# Minibinder design against an ABM domain-containing protein

Target sequence: MPSASRPAPPYYAAIFTSRRRKQVRGKSDGYDLMSAEMANLVSSQSGFLGSESARRPDGVGITVAFFKDEASILAWRNNPDHSVAQRLGREKFYDEYELTIAKVERSYGWKWEGVEAKAKI

Starting binder: QRRITLRDIIREVARRLGISYDEVLRRARERERELEENPGPDPDGAAIRALLRYFEEAYFGGADDDDEPEFDDDEARFLFRIFLRALQ

A model of the two together, with the target as the first chain:
């Protein structure tokens, strides 16, 4: 879930949609490791505002990463470790992917306050 | 292009830390156990757990191992850095 600490718009969303390449059973291709390390690295990137990810069982996944400005997106794009991850994505992790950059003009949300408290039954 | 194996990475970690190859393996398994029991929420811990699980599955996940994974220089350097973090 998105953090409530994200500043008010405007800011930017980098939307990465991909289809995972089929894996050989019993042999990891290292994707989980690369994904976890990229999440670790981006968490300390100046201008990073958080991200959300989901992946369907058929391999289609979406990651939305938020950044305060386009300069921060460019800095992350040019990060040498991220560049290695991008190359490996093309070589072994994905069948296809697309990146869309959007400026966020408005954002709002809702949260059920009593979800955990109301689940007392 | 140079082909680097997981064993090559472990040897380099051993050299960097000044300990034996077997001691690297022992510490890695101990660290993995620690993180499984107390995973914590931070992203660094998640990356370290993912690394250790990958090594366990790649080296010790089956009775027969037809091929050892091989990496280019960039991949190996990436794995090496995370492995060092895991043990320090």
């Amino acid at each position: 879930m998105p953090s409530a600490s994200r500043p008010a718009p405007p800011y930017y969303a980098a939307i990465f949609t991909s289809r995972r390449r089929k894996q050989v059973r019993g042999k990891s291709d290292g994707y989980d490791l690369m994904s976890a390390e990229m999440a670790n690295l981006v968490s300390s990137q100046s201008g990073f505002l958080g991200s959300e990810s989901a992946r369907r069982p058929d391999g289609v996944g979406i990651t939305v990463a938020f950044f305060k400005d386009e300069a921060s997106i460019l800095a992350w794009r040019n990060n040498p470790d991220h560049s290695v991850a991008q190359r490996l994505g093309r070589e072994k992790f994905y069948d296809e992917y697309e990146l869309t950059i959007a400026k966020v003009e408005r954002s709002y949300g809702w949260k059920w306050e009593g979800v955990e408290a109301k689940a007392k039954i | 292009q140079r082909r680097i194996t997981l064993r090559d990475i472990i040897r380099e970690v051993a050299r960097r830390l000044g300990i034996s190859y077997d001691e690297v393996l022992r510490r890695a398994r101990e660290r993995e156990r620690e993180l499984e029991e107390n995973p914590g929420p931070d992203p660094d811990g998640a990356a370290i757990r993912a690394l250790l699980r990958y090594f366990e599955e790649a080296y010790f996940g089956g009775a027969d191992d037809d091929d050892e994974p091989e990496f280019d220089d960039d991949e190996a350097r990436f794995l090496f850095r995370i492995f060092l973090r895991a043990l320090q």

All structures and effects described here come from structure prediction rather than measurement, and real binding may differ.

## Helices 3 and 4 along the target's helical face

Trial 1 introduces R53H and F78Q into the starting binder, the initial template, and is predicted to be severely damaging. Binder R53 has no lasting contact, whereas F78 lies against target M34, E37 and M38. The variant cannot be placed reliably, possibly because polar glutamine suits the methionines poorly.

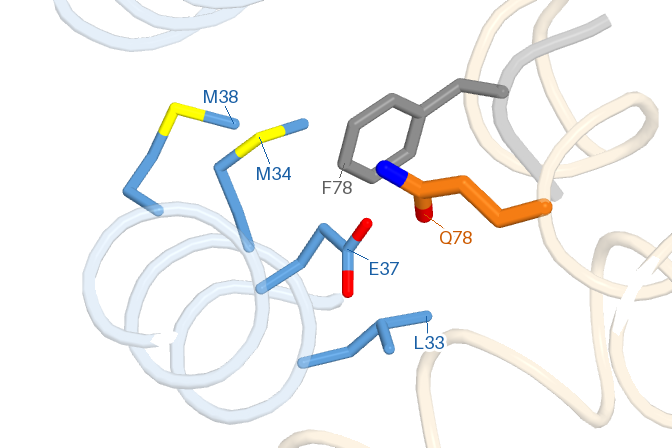
F78Q overlaid on the template's pose near target M34, E37 and M38, with the old side chain gray, the new one orange and target residues blue. Each close-up shows one of several predicted models, with close polar atoms joined by dashes; the discussion ignores those that don't recur across predictions.

Trial 2, F78W with R85L, is predicted to destabilize the complex greatly. No dependable binding mode emerges. Tryptophan may crowd the methionine patch, while leucine cannot reproduce the salt bridge from binder R85 to target E37.

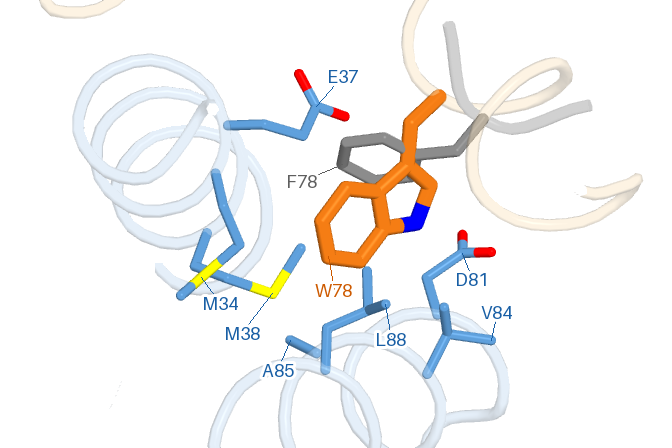
F78W beside target M34, E37, M38 and V84.

With Y54H, E57L, D72G and L79Y, trial 3 is expected to be a far weaker binder. Binder Y54 rests on target S28 and G30; histidine instead hydrogen-bonds to S28 and touches L33. Binder position 57 loses a faint contact with S28, and Y79 keeps leucine's contact with L33. Glycine removes the salt bridge from binder D72 to target R87 and may loosen the loop, a plausible cause of the decline.

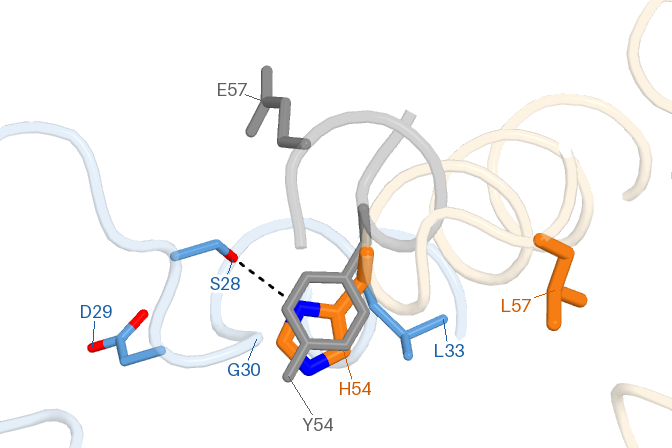
Y54H and E57L near target S28, D29, G30 and L33.

Trial 4 combines P43L, A50G, D72A and R81Y, and is predicted to be highly damaging. In the template, binder P43 meets target N40 and A50 meets L33, while binder D72 and R81 pair with target R87 and D81. The variant's placement is uncertain, but neither alanine nor tyrosine can supply those charges, and glycine tends to weaken helices.

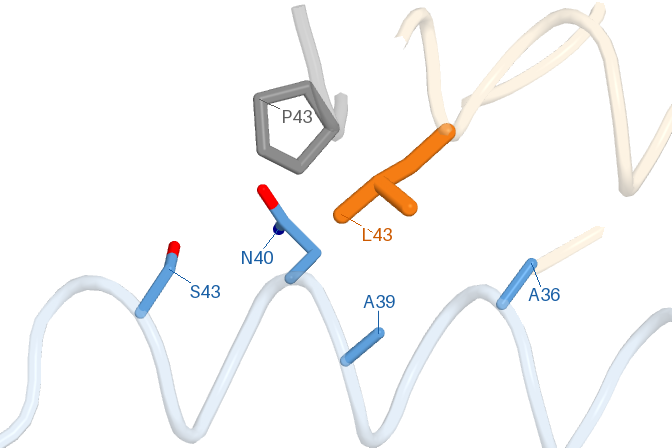
P43L beside target A36, A39, N40 and S43.

## Helix 3 alanines and the surrounding salt bridges

Trial 5 makes A46I, A47M, D72Q and R81K, and a much weaker binder is expected. Binder A46 grazes target A36, and A47 sits against A36 and E37, so larger side chains may force the helices apart. Glutamine also drops the charge facing target R87, though lysine keeps the one facing target D81. The model finds no trustworthy arrangement.

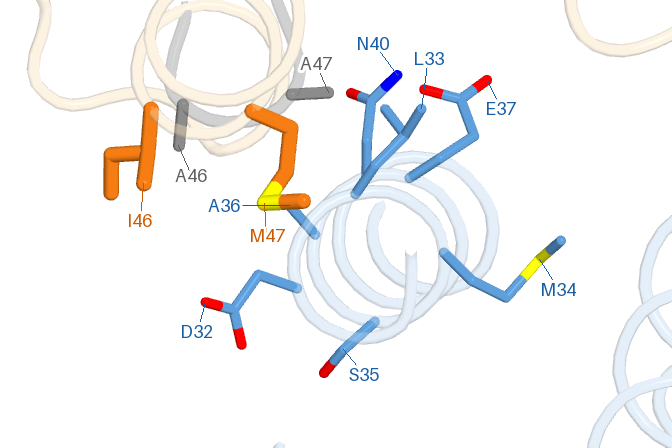
A47M and A46I overlaid on the template's pose near target L33, A36, E37 and N40.

D72R and R85K, in trial 6, are predicted to destabilize the complex sharply, leaving its geometry unresolved. Arginine at binder position 72 could complement target E91, but would repel R87, the aspartate's partner. Lysine at 85 stays positive yet may reach target E37 less well.

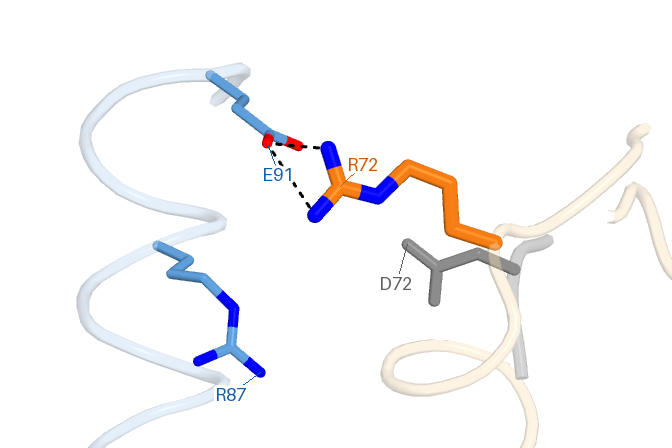
D72R next to target R87 and E91.

Trial 7 brings together A46M, A47F, R53A and D74Q, and is predicted to be very damaging. Binder R53 has no regular partner to lose, but D74 touches target V84 and forms a salt bridge with R87, which glutamine cannot do. Added bulk facing target A36 may also explain why no convincing complex forms.

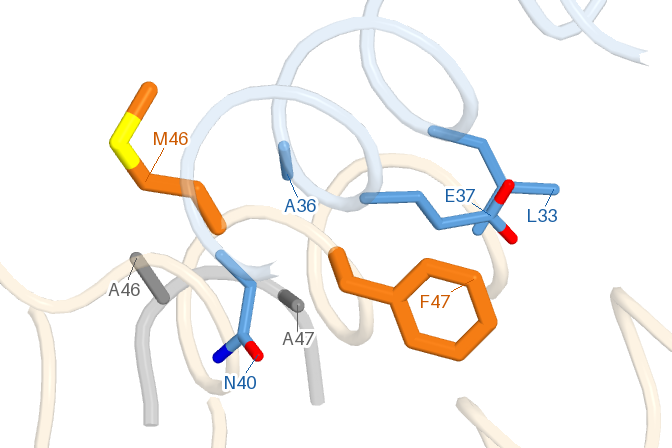
A47F and A46M near target L33, A36, E37 and N40.

Trial 8, carrying A47L, D74Y, L79W and R85F, is expected to bind far more weakly. It enlarges the binder side chains facing target A36 and L33 and removes charges paired with target R87 and E37. Without a credible pose, crowding and lost salt bridges remain equally plausible explanations.

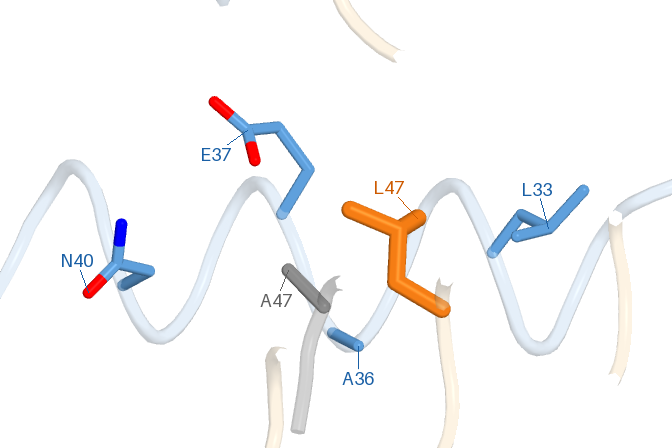
A47L beside target L33, A36, E37 and N40.

## Around target L33, M34 and E37

In trial 9, I82Q and R85K are predicted to destabilize the complex markedly. Both binder positions face target E37, with I82 providing nonpolar contact and R85 the salt bridge. Changing both may undermine this site even with the charge preserved, but the variant docks too uncertainly to tell.

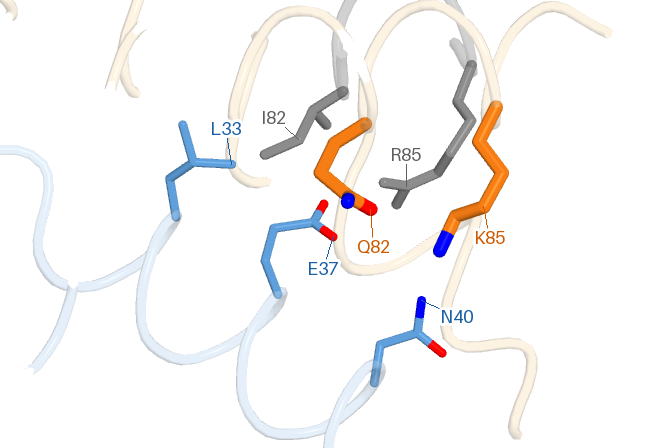
I82Q and R85K near target L33, E37 and N40.

Trial 10 pairs L51A with L79Y and is predicted to be advantageous. Both binder positions still touch target L33, and binder I82 now joins them. A smaller neighbor may make room for tyrosine and let helix 4 settle around the target leucine. That could explain the contrast with trial 3, although L79Y had other companions there. Both mutations enter the template.

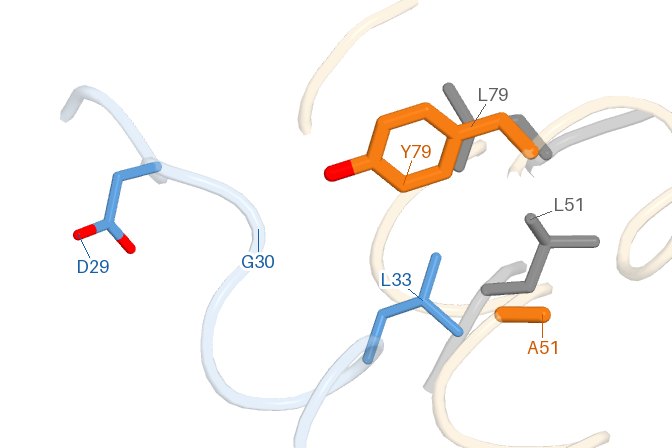
L79Y and L51A beside target D29, G30 and L33.

Trial 11 adds E12G, D74E, F78L and I82L, and is expected to be a stronger binder. Binder position 12 stays off the interface. D74 only skims target V84 and R87 in this template; the longer glutamate restores the contact and salt bridge. Binder L78 retains target M34, E37 and D81 but gives up M38, while L82 retains L33 and E37.

Elsewhere, binder P43 gains target A39 and S43, binder Y54 hydrogen-bonds to target S28, and binder A51 draws away from target L33. This suggests a modest reseating that cannot be credited to one mutation. All four are carried into the template.

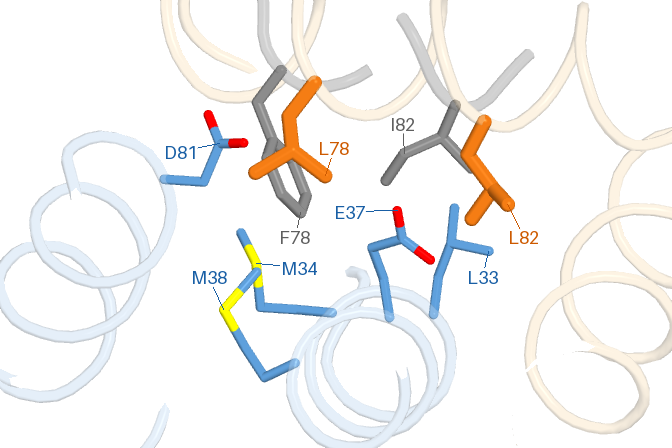
F78L and I82L against target L33, M34, E37, M38 and D81.

## Helix 3 from target S28 to S43

Trial 12 applies P43N, Y54L, F71Q and D72Q, and is predicted to be severely damaging. Binder P43 lies against target A39, N40 and S43, while F71 only brushes G30 and K92. Leucine cannot make the hydrogen bond from binder Y54 to target S28, nor glutamine the salt bridge from binder D72 to target R87. These changes may together account for the lack of a reliable pose.

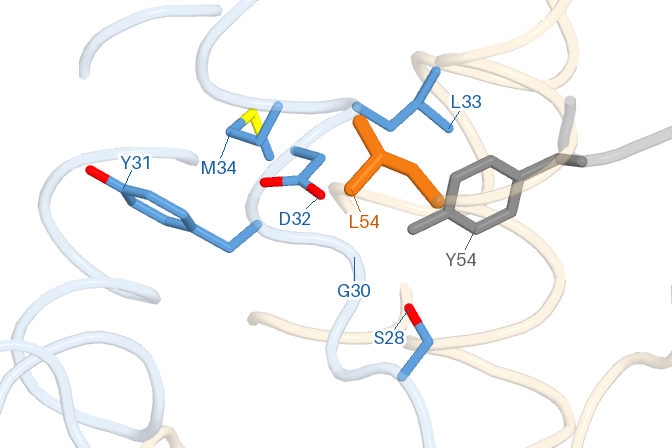
Y54L overlaid on the template's pose near target S28, G30 and L33.

For trial 13, A47T with A58F, much weaker binding is predicted. Binder position 58 makes no sustained contact before or after. Where binder A47 fits against target A36, threonine only grazes A36 and E37. Binder P43 loses target A39, A50 loses L33, and L78 trades E37 for V84. Threonine's branched side chain may disturb the close approach of helix 3.

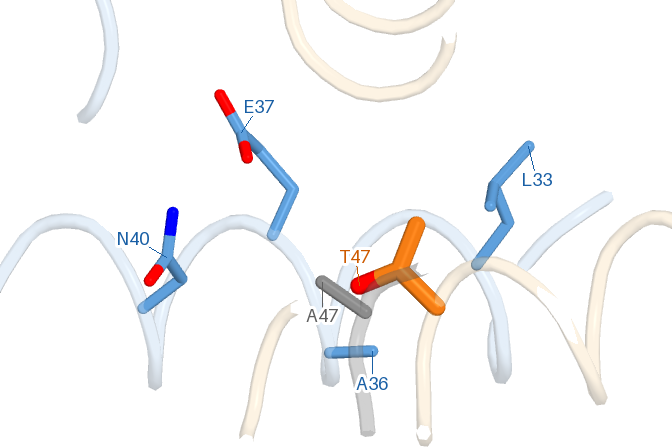
A47T beside target L33, A36, E37 and N40.

A50W and R85H make up trial 14, which is predicted to destabilize the complex substantially. Tryptophan keeps alanine's contact with target L33, but histidine loses the salt bridge to target E37. Binder P43 leaves target A39 and S43, and binder D44 loses its backbone hydrogen bond to N40. The large ring may be levering helix 3 away.

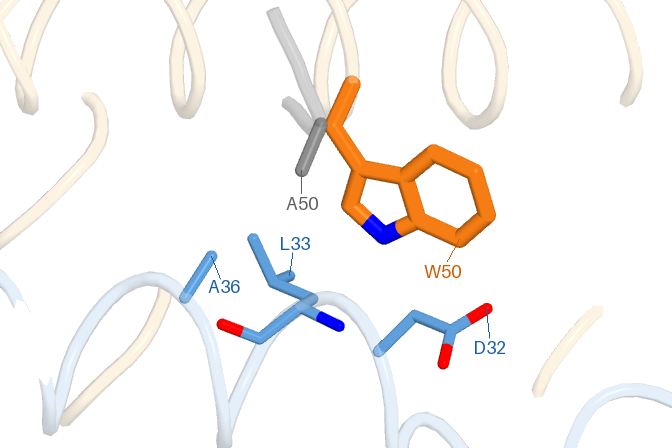
A50W next to target D32, L33 and A36.

Trial 15 contains A50P, A51G, Y54F and E68T, and is expected to be a far weaker binder. Binder P50 exchanges contact with target L33 for a light touch on A36. Binder positions 51 and 68 remain marginal, at target L33 and K27 respectively, and F54 keeps L33 but lacks the hydroxyl for S28. The binder shifts, with L78 reaching target V84 and P43 leaving A39, N40 and S43. Adjacent proline and glycine probably distort helix 3.

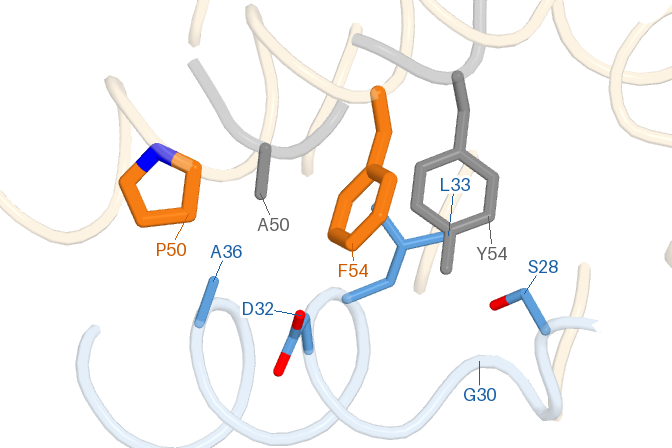
Y54F and A50P near target S28, G30, L33 and A36.

## The charged edge at target R87 and K92

Trial 16, with D72E, E75L, F83V and R85D, is predicted to be highly damaging, and its binding mode is unclear. Binder position 72 keeps its charge near target R87 and E91. Leucine at 75 might still touch target L88 but cannot pair with K92, and valine offers target L33 less surface than binder F83. Aspartate at 85 would repel target E37, arginine's former partner.

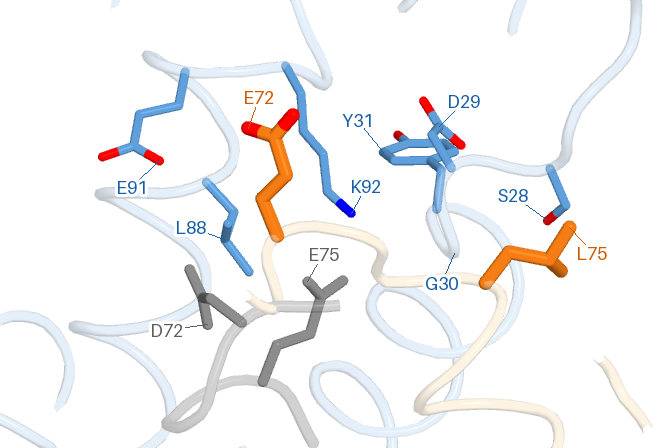
E75L and D72E overlaid on the template's pose near target L88, E91 and K92.

## The complete interface

The best design is the template from trial 11, carrying E12G, L51A, D74E, F78L, L79Y and I82L. It is predicted to bind far more strongly than the starting binder, with a confidently modelled interface.

Final binder: QRRITLRDIIRGVARRLGISYDEVLRRARERERELEENPGPDPDGAAIRAALRYFEEAYFGGADDDDEPEFDDEEARLYFRLFLRALQ

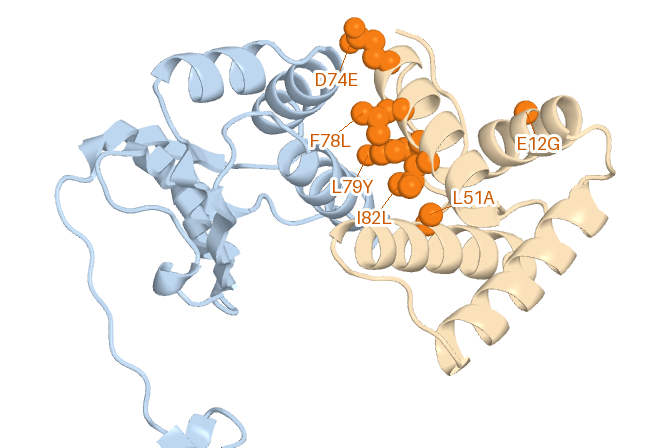
The final complex, with the target pale blue, the binder pale orange and side chains that differ from the start as orange spheres.

## What the target wants

The predictions favor a nonpolar cluster around target L33 and M34, supplied by binder A50, Y54, L78, Y79, L82 and F83. The tyrosines also provide hydrogen bonds, Y54 to target S28 and Y79 to the backbone of target G30. Helix 3 appears to need small side chains at 47 and 50, with binder P43 and D44 close to target N40.

Around this core, complementary charges are favored: binder D72 and E74 for target R87, binder E75 for target K92, binder R81 for target D81, and binder R85 for target E37.

The predictions argue against bulky or helix-breaking residues where helix 3 meets target L33 and A36, glutamine at binder positions 78 or 82, and removing or reversing the paired charges. Every variant altering binder A47, A50, D72 or R85 fares much worse, even with charge preserved. Because mutations always come in combination, these preferences are inferences rather than isolated effects.